Nanobody edits against a bacterial cupin domain protein

The target was a cupin domain-containing protein from bacteria, and the sequence used may be a single domain of it. The site of interest consisted mostly of beta strands, with some neighbouring loops.

Target sequence: MEKHNLKHLGDGIVESWKSFNISQVNSNNVRFRVMENVTASWHSHSTSDELFYVISGTVHIDTEDGTHTLSANELLIVPAKTKHRARVEGKATLLVIDKIE

Starting nanobody: QVQLQESGGGLVQAGGSLRLSCAVSGSLSSSSSMDWYRQAPGKQRELVASLFDRDGAMYADSVKGRFTITRDNAKNTVYLQMNSLKPEDTAVYYCHALDNSLRLGRRGPRYWGQGTQVTVSS

This is the structural model for those sequences.
Amino acid sequence: MEKHNLKHLGDGIVESWKSFNISQVNSNNVRFRVMENVTASWHSHSTSDELFYVISGTVHIDTEDGTHTLSANELLIVPAKTKHRARVEGKATLLVIDKIE
Amino acid sequence: QVQLQESGGGLVQAGGSLRLSCAVSGSLSSSSSMDWYRQAPGKQRELVASLFDRDGAMYADSVKGRFTITRDNAKNTVYLQMNSLKPEDTAVYYCHALDNSLRLGRRGPRYWGQGTQVTVSS
């Protein structure tokens, strides 16, 4: 087992968008993500939910019914079949948990 | 060993289209990301498009709505469709892959192609 320091896990990352697999918990991936001045394309997952937890910065999760804005220590679970996109102005770091497929 | 080979570059008129291909030889992990970068003369290399496996695609603001990144897993190939090309898009375009595994606090290996030249004339 390996401890991870989420405050420092993104140190030295120069890319404006990167996602790293930290580990797996049961049937789920635990991923660390860095986003800087980027907007993902719209997408959805037919069979799995997706959890976004903001470690630092501000992340906007756009859906067809509106935008959910997450600050540090906030999370959102996007249910399966929900069309969404993540959007960040500035820099943000996140945990993302989703089903292993 | 993973190798990336770009193709599809060339000379095109402004307003035209090109499709770049990146053939992947070897095995990338299923958690690997695929990206396109470009470098114009005298400028730093910049990210143009990134394809996350399950989280959609991302584009630099300068290319949004004009460029599309896609992957064909059966052919082990990533594409960059470039439409409405401008002279400012002139650059060497590089395919990039990153194994997103995080082991012992270290990131997995990254791979670069050799680059393909795109020249857009006015």

Every structure and outcome here came from computation, and none was measured in an assay. Residues are numbered sequentially along each chain, not by an antibody scheme. Each mutant was built on the reference, meaning the best design up to that point. The first reference was the starting nanobody, which the modelling could not place reliably on the target.

A57Y/M58H/R110K was computed to be negative for binding relative to the reference. It put two ring side chains into CDR2 and exchanged one positive residue for another in CDR3. Neither design had a dependable pose, so no contacts explained the decline, and the edits were dropped.

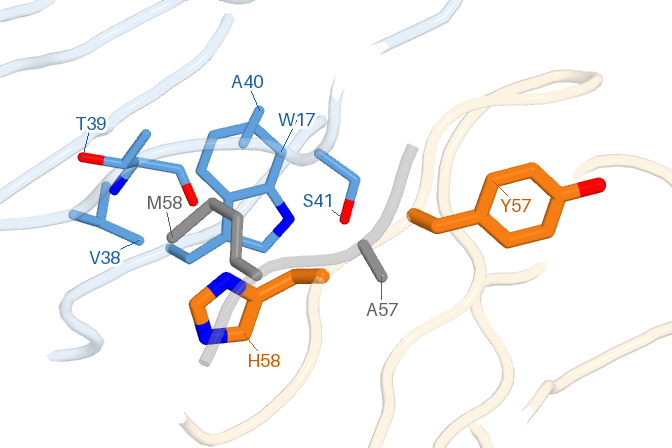
M58H and A57Y near target Trp17 and Val38 to Ser41, with old side chains in gray, new ones in orange and target residues in blue. Only one of the repeated predictions is pictured each time, with dashes for its possible hydrogen bonds; a bond that most other predictions lack is treated as absent in the text.

With F52R/S101R applied, predicted binding weakened. Arginine replaced an aromatic residue in CDR2 and a small polar one in CDR3. The extra positive charge produced no settled binding mode, which left the cause unclear and the reference unchanged.

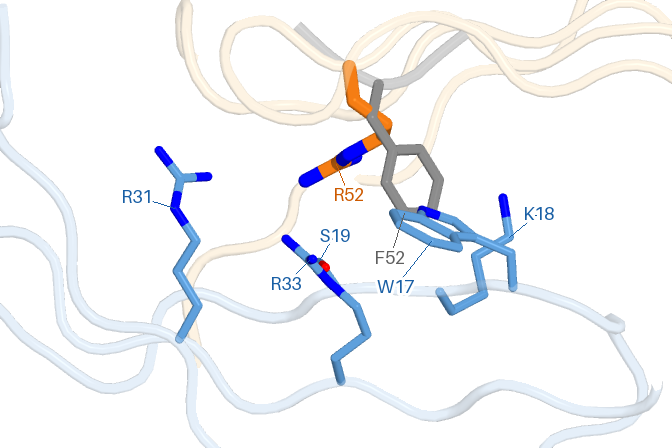
F52R near target Trp17, Lys18, Ser19, Arg31 and Arg33.

The M58I/L104G mutant was expected to bind about as well as the reference. It did adopt a pose, in which Ile58 in CDR2 lay against the target's Trp17 and Val38, a natural setting for a branched hydrocarbon. The backbone of Gly104 in CDR3 hydrogen-bonded to target Glu2. With no overall gain, neither edit was kept.

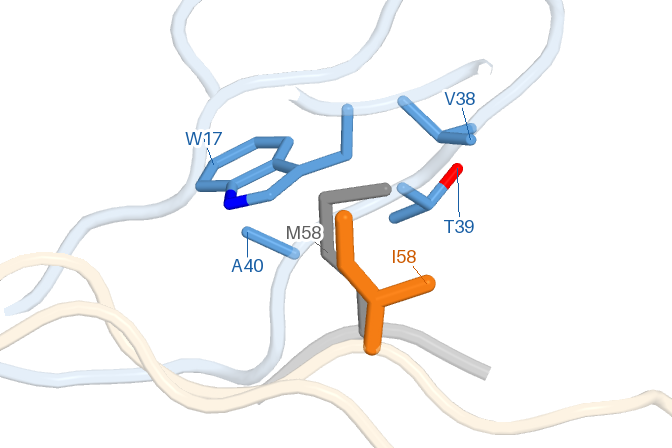
M58I beside target Trp17, Val38, Thr39 and Ala40.

When R54Y/D55N was introduced, modelled binding went down. It removed a pair of adjacent, opposite charges from CDR2. The mutant's position on the target was as uncertain as the reference's, so it offered no structural lesson and was set aside.

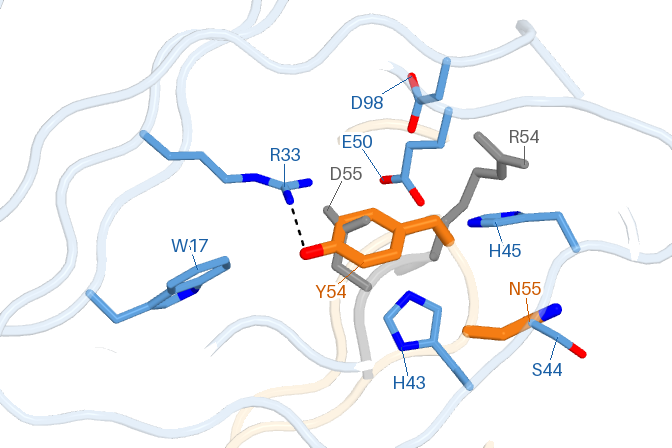
R54Y and D55N near target Trp17, Arg33, His43, Ser44, His45, Glu50 and Asp98.

For M58T/G105F, the computed effect on binding was negative. CDR2 received a shorter, more polar side chain, and CDR3 traded a flexible glycine for a bulky ring. Again there were no trustworthy contacts to interpret, and the starting design remained the reference.

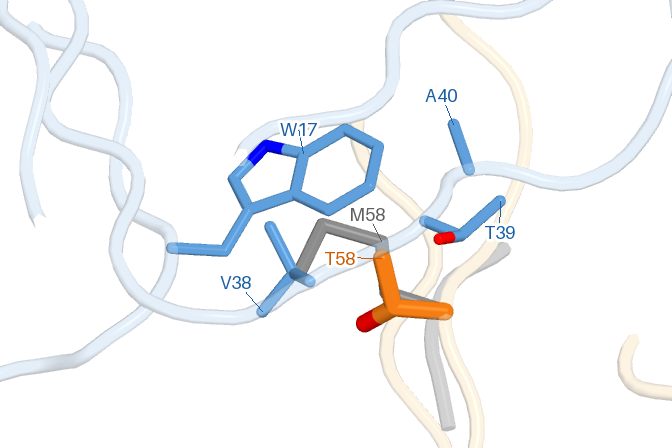
M58T near target Trp17, Val38, Thr39 and Ala40.

Applying N100G/S101W strengthened predicted binding and gave the nanobody a defined pose. In CDR3, Gly100 formed a backbone-to-backbone hydrogen bond with target Asn21, while Trp101 lay across the target strand from Asn21 to Gln24. Glycine may have let the loop approach the strand, and the broad indole ring may have held it there, though the two effects were not separated. This mutant became the reference.

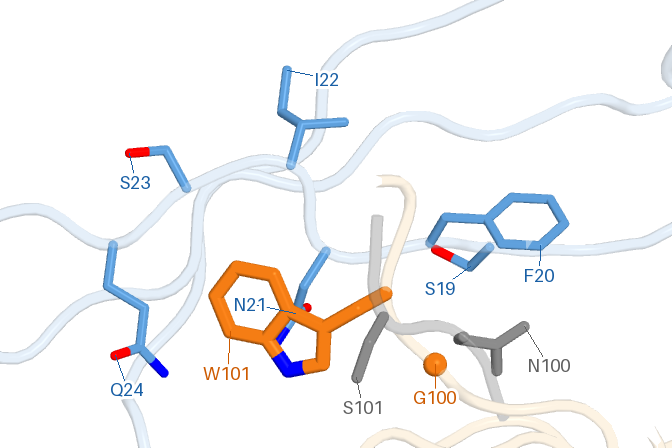
N100G and S101W along target Ser19 to Gln24.

The G56F/A57T/M58I mutant was predicted to bind less tightly than this new reference. In CDR2, Gly56 had only grazed target Ser41 and His43, whereas Phe56 rested on Ala40. Ala57 had paired its backbone with target Ser41; Thr57 still hydrogen-bonded to that residue but lost the pairing. Ile58 kept methionine's contacts with target Trp17 and Val38 but not Ala40.

Elsewhere, binder Asp53 gained a salt bridge to target Arg33 and binder Asp55 a hydrogen bond to target His43, while binder Ser50 lost its bond to target Lys18. The loop seemed to have shifted at a net cost, and the edits were discarded.

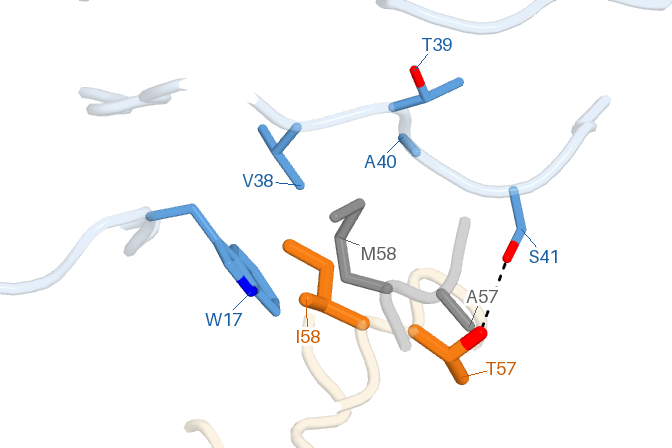
M58I and A57T beside target Trp17 and Val38 to Ser41.

With G56F/M58I, modelled binding also fell. The light touch of Gly56 and the packing of Met58 on target Trp17, Val38 and Ala40 gave way to a complex with no reliable pose. Threonine at 57 was therefore not needed for a decline in this background. The reference stood.

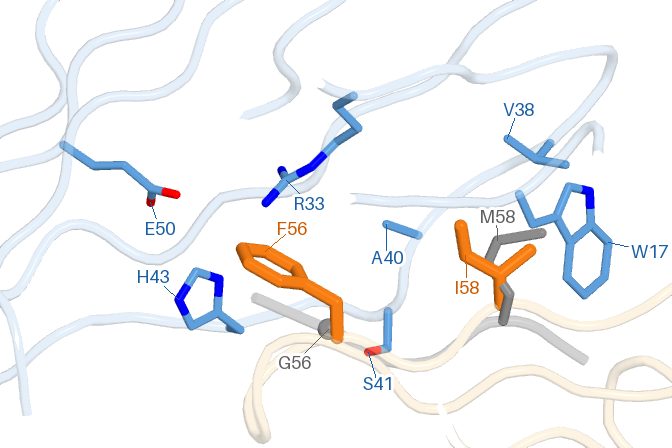
M58I and G56F near target Trp17, Arg33, Val38, Ala40, Ser41, His43 and Glu50.

F52P was computed to be roughly neutral for binding. Phe52 in CDR2 had touched target Trp17, Lys18, Ser19 and Arg33, while the compact proline reached only Trp17. Binder Asp55 lost its packing on target Arg33 but also escaped the like charge of target Asp98. Either these changes offset each other or the ring's wider reach mattered little. The edit was not adopted.

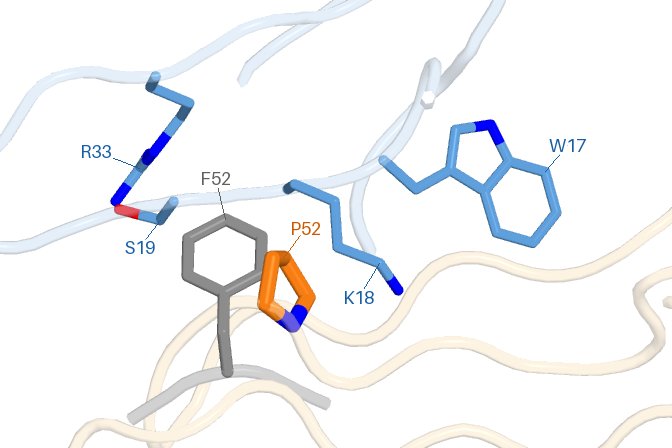
F52P beside target Trp17, Lys18, Ser19 and Arg33.

Once M58I/L98Q/R107L was applied, predicted binding strengthened. Ile58 covered target Trp17, Val38 and Ala40, as methionine had. In CDR3, Leu98 had packed on target Lys18 and Phe20, and Gln98 instead hydrogen-bonded to Lys18, a suitable pairing of amide and amine. Leu107 gave up arginine's salt bridge to target Glu15 but stayed on Phe20.

The backbone of binder Gly105 gained a bond to target Glu2. Meanwhile, target Lys18 lost its contacts with binder Asp35, Ser50 and Phe52 and came close to the like-charged binder Arg110. The gain despite lost salt bridges suggested a better overall fit, although no single edit could be credited. All three were carried forward.

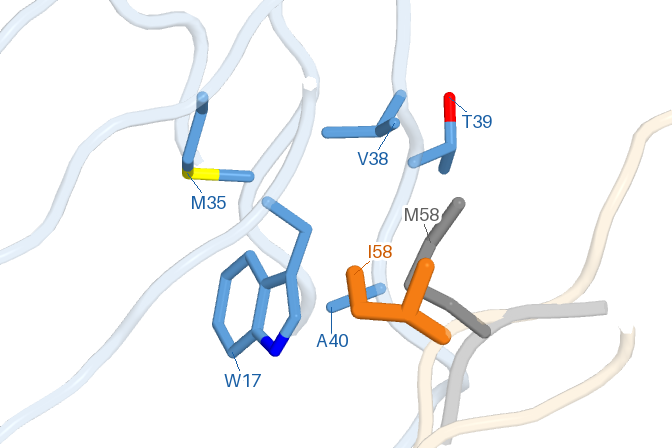
M58I beside target Trp17, Met35, Val38, Thr39 and Ala40.

The S31V mutant was expected to match the reference in binding. Ser31 in CDR1 had hydrogen-bonded to target Asn21, and valine made no lasting contact. The bond from binder Gly105 to target Glu2 also disappeared. Both bonds appeared dispensable, but the edit brought no benefit and was not kept.

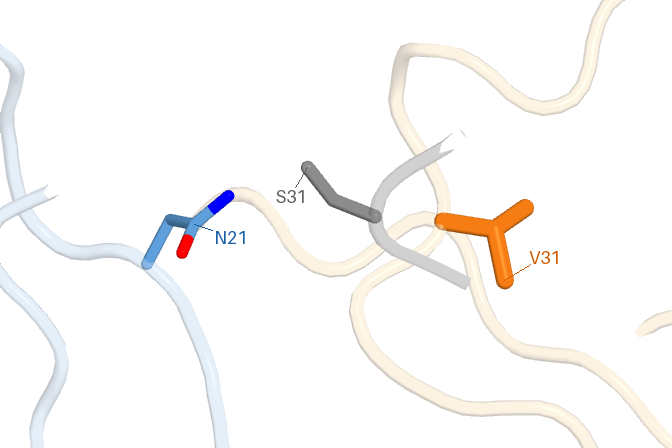
S31V near target Asn21.

When D55G/L107Q was introduced, modelled binding dropped sharply and the pose became unreliable. Asp55 in CDR2 had only brushed target His43 and His45, while Leu107 had packed on Phe20. Glutamine may have covered that ring poorly, although arginine had managed it earlier, or glycine may have loosened CDR2. Both edits were rejected.

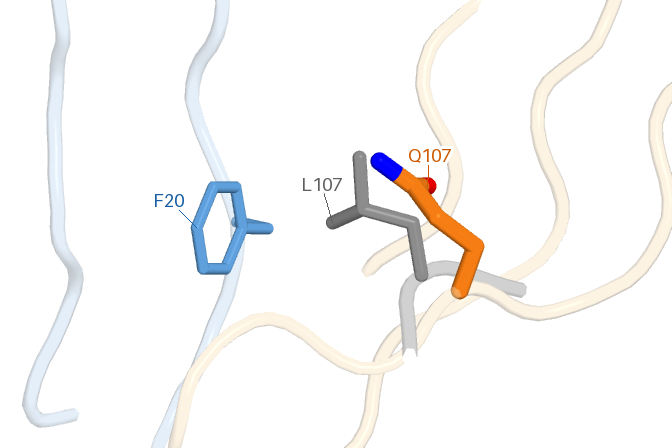
L107Q near target Phe20, with the mutant laid onto the earlier design's pose.

D53N/G105K was computed to be unfavorable for binding. Asp53 in CDR2 had been in marginal contact with target Arg31, and Asn53 was similarly loose against Asn29, Arg31 and Asp98. Lys105 kept glycine's backbone bond to target Glu2 and added a bond to the backbone of Lys3. Losing a negative charge near an arginine may have outweighed that addition, but the contacts did not settle it. The reference was retained.

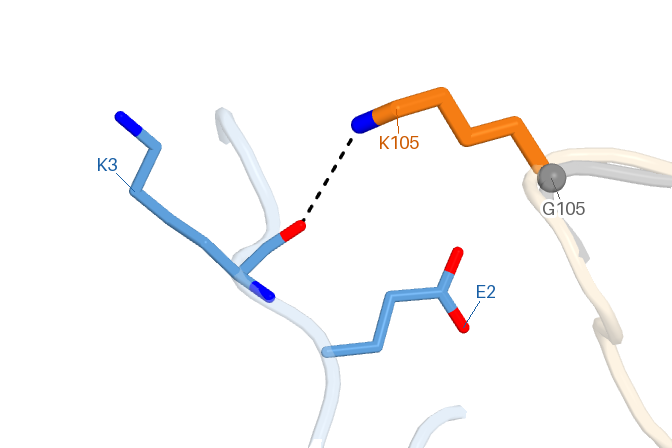
G105K beside target Glu2 and Lys3.

With R54G/A57T applied, predicted binding weakened. Arg54 in CDR2 had packed against target Glu101 and formed a salt bridge with it, and glycine offered no steady replacement. Thr57 preserved the backbone pairing with target Ser41. Binder Asp53 gained a salt bridge to target Arg33, and binder Ser31 lost its bond to Asn21. The missing arginine was a plausible cause, though not an isolated one, and neither edit was kept.

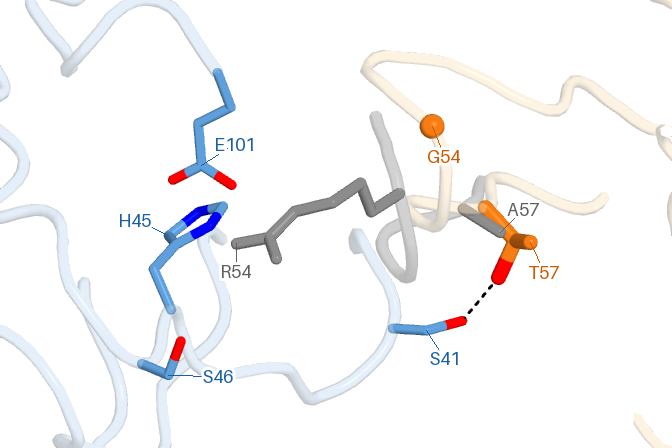
R54G and A57T near target Ser41, His45, Ser46 and Glu101.

The S31D mutant was predicted to bind more tightly than the reference. Aspartate gave up serine's hydrogen bond and hardly touched target Asn21. The gains appeared far from CDR1: binder Leu47 packed on target Trp17, and binder Tyr59 and Asp61 paired their backbones with target Thr39 and Asn37. Valine had removed the same bond without benefit, so aspartate seemed to have helped the nanobody settle differently, for reasons its own contacts did not show. It joined the reference.

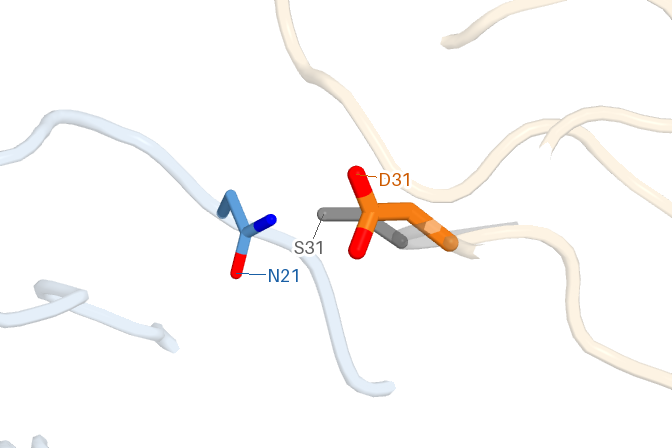
S31D near target Asn21.

When A57T/L104G was added, modelled binding went down. Thr57 kept the backbone pairing with target Ser41, and position 104 only skimmed target Glu2 as either leucine or glycine. Binder Ser50 even gained packing on target Trp17, and binder Asp53 gained salt bridges to target Arg31 and Arg33. These contacts did not account for the decline, and the edits were dropped.

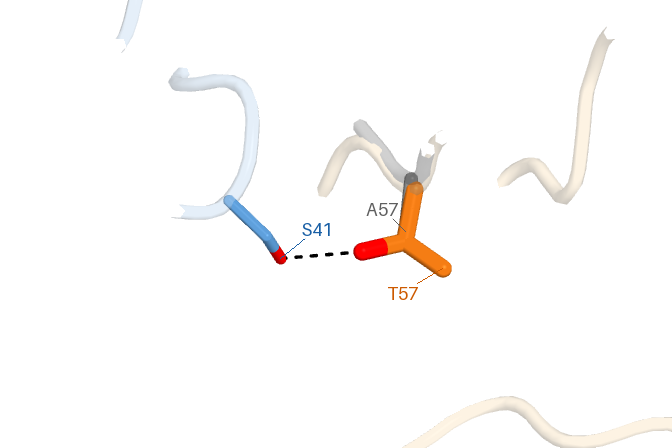
A57T beside target Ser41.

F52P/G56F was computed to be positive for binding. Phe52 had packed on target Trp17 and Arg33, and proline kept only Trp17. Gly56 had scarcely reached target Ser41, whereas Phe56 lay on Ala40 and His43, surfaces suited to an aromatic ring. Binder Leu107 lost a contact with target Lys18.

Earlier, F52P had been neutral and both mutants containing G56F had fared worse. Proline may have shaped CDR2 to accommodate the new ring, or the intervening edits may have done so. The pair was carried forward.

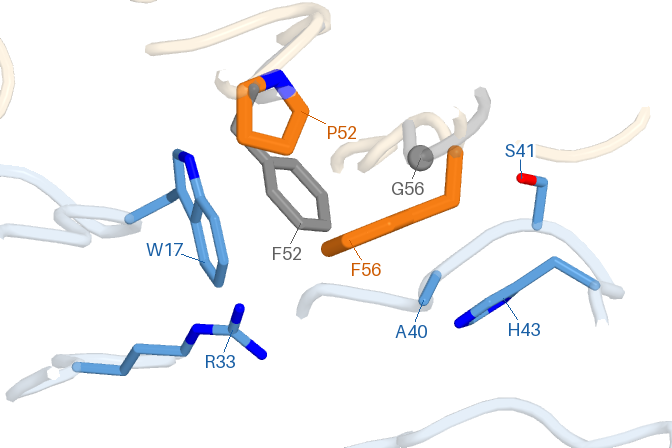
G56F and F52P beside target Trp17, Arg33, Ala40, Ser41 and His43.

Applying R54N/L102I/L107F weakened predicted binding. Arg54 had by then formed a salt bridge with target Asp98, despite sitting near target Arg31, and asparagine held no stable contact. In CDR3, Ile102 reproduced leucine's packing on target Phe20 and Ile22 and its backbone bond with Asn21. Phe107 stayed on Phe20 and also reached target Ile13, while binder Asp55 gained packing on His45. The lost salt bridge was the most visible cost, though the larger ring might also have fitted less well. The edits were not kept.

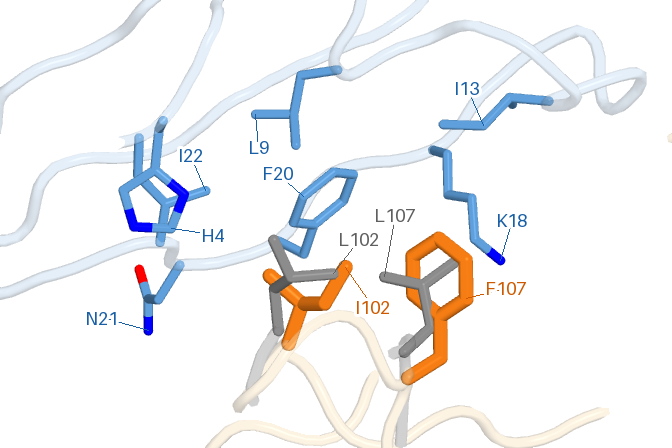
L102I and L107F near target His4, Leu9, Ile13, Lys18, Phe20, Asn21 and Ile22.

The best design overall carried S31D/F52P/G56F/M58I/L98Q/G100 and Trp101 from the N100G/S101W pair, together with R107L. It had a confidently modelled interface and was predicted to bind far better than the start.

Final nanobody: QVQLQESGGGLVQAGGSLRLSCAVSGSLSSDSSMDWYRQAPGKQRELVASLPDRDFAIYADSVKGRFTITRDNAKNTVYLQMNSLKPEDTAVYYCHAQDGWLRLGRLGPRYWGQGTQVTVSS

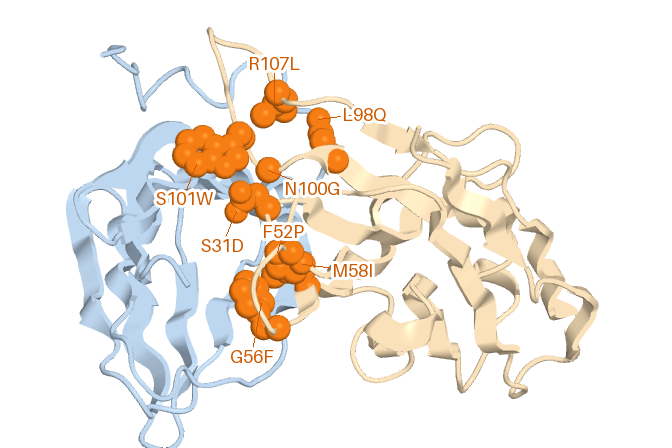
The final complex, with the target in pale blue, the binder in pale orange and side chains that differ from the start as orange spheres.

The predictions favored a binder that paired its backbone with two stretches of the target and covered the nonpolar surface beside them. On one side, binder Ala57, Tyr59 and Asp61 paired with target Ser41, Thr39 and Asn37. Nonpolar Leu47, Pro52 and Ile58 gathered around target Trp17, and aromatic Phe56 covered Ala40 and His43. On the other side, binder Gly100 and Leu102 paired with target Asn21, the large ring of Trp101 lay along that strand, and the leucines at 102 and 107 covered target Phe20.

Among polar residues, the predictions favored aspartate at binder position 31, an amide at 98 facing target Lys18, an acid at 53 facing target Arg31, and arginine at 54 within reach of a target acid. Binder Arg110 also bridged to target Glu15. They argued against threonine at 57, replacing Arg54, the D55G/L107Q pair, and Phe56 without the later supporting edits, although each of these was tested only in combination. Extra salt bridges were no assurance of better predicted binding, and the same edit could fare differently as the surrounding loops changed.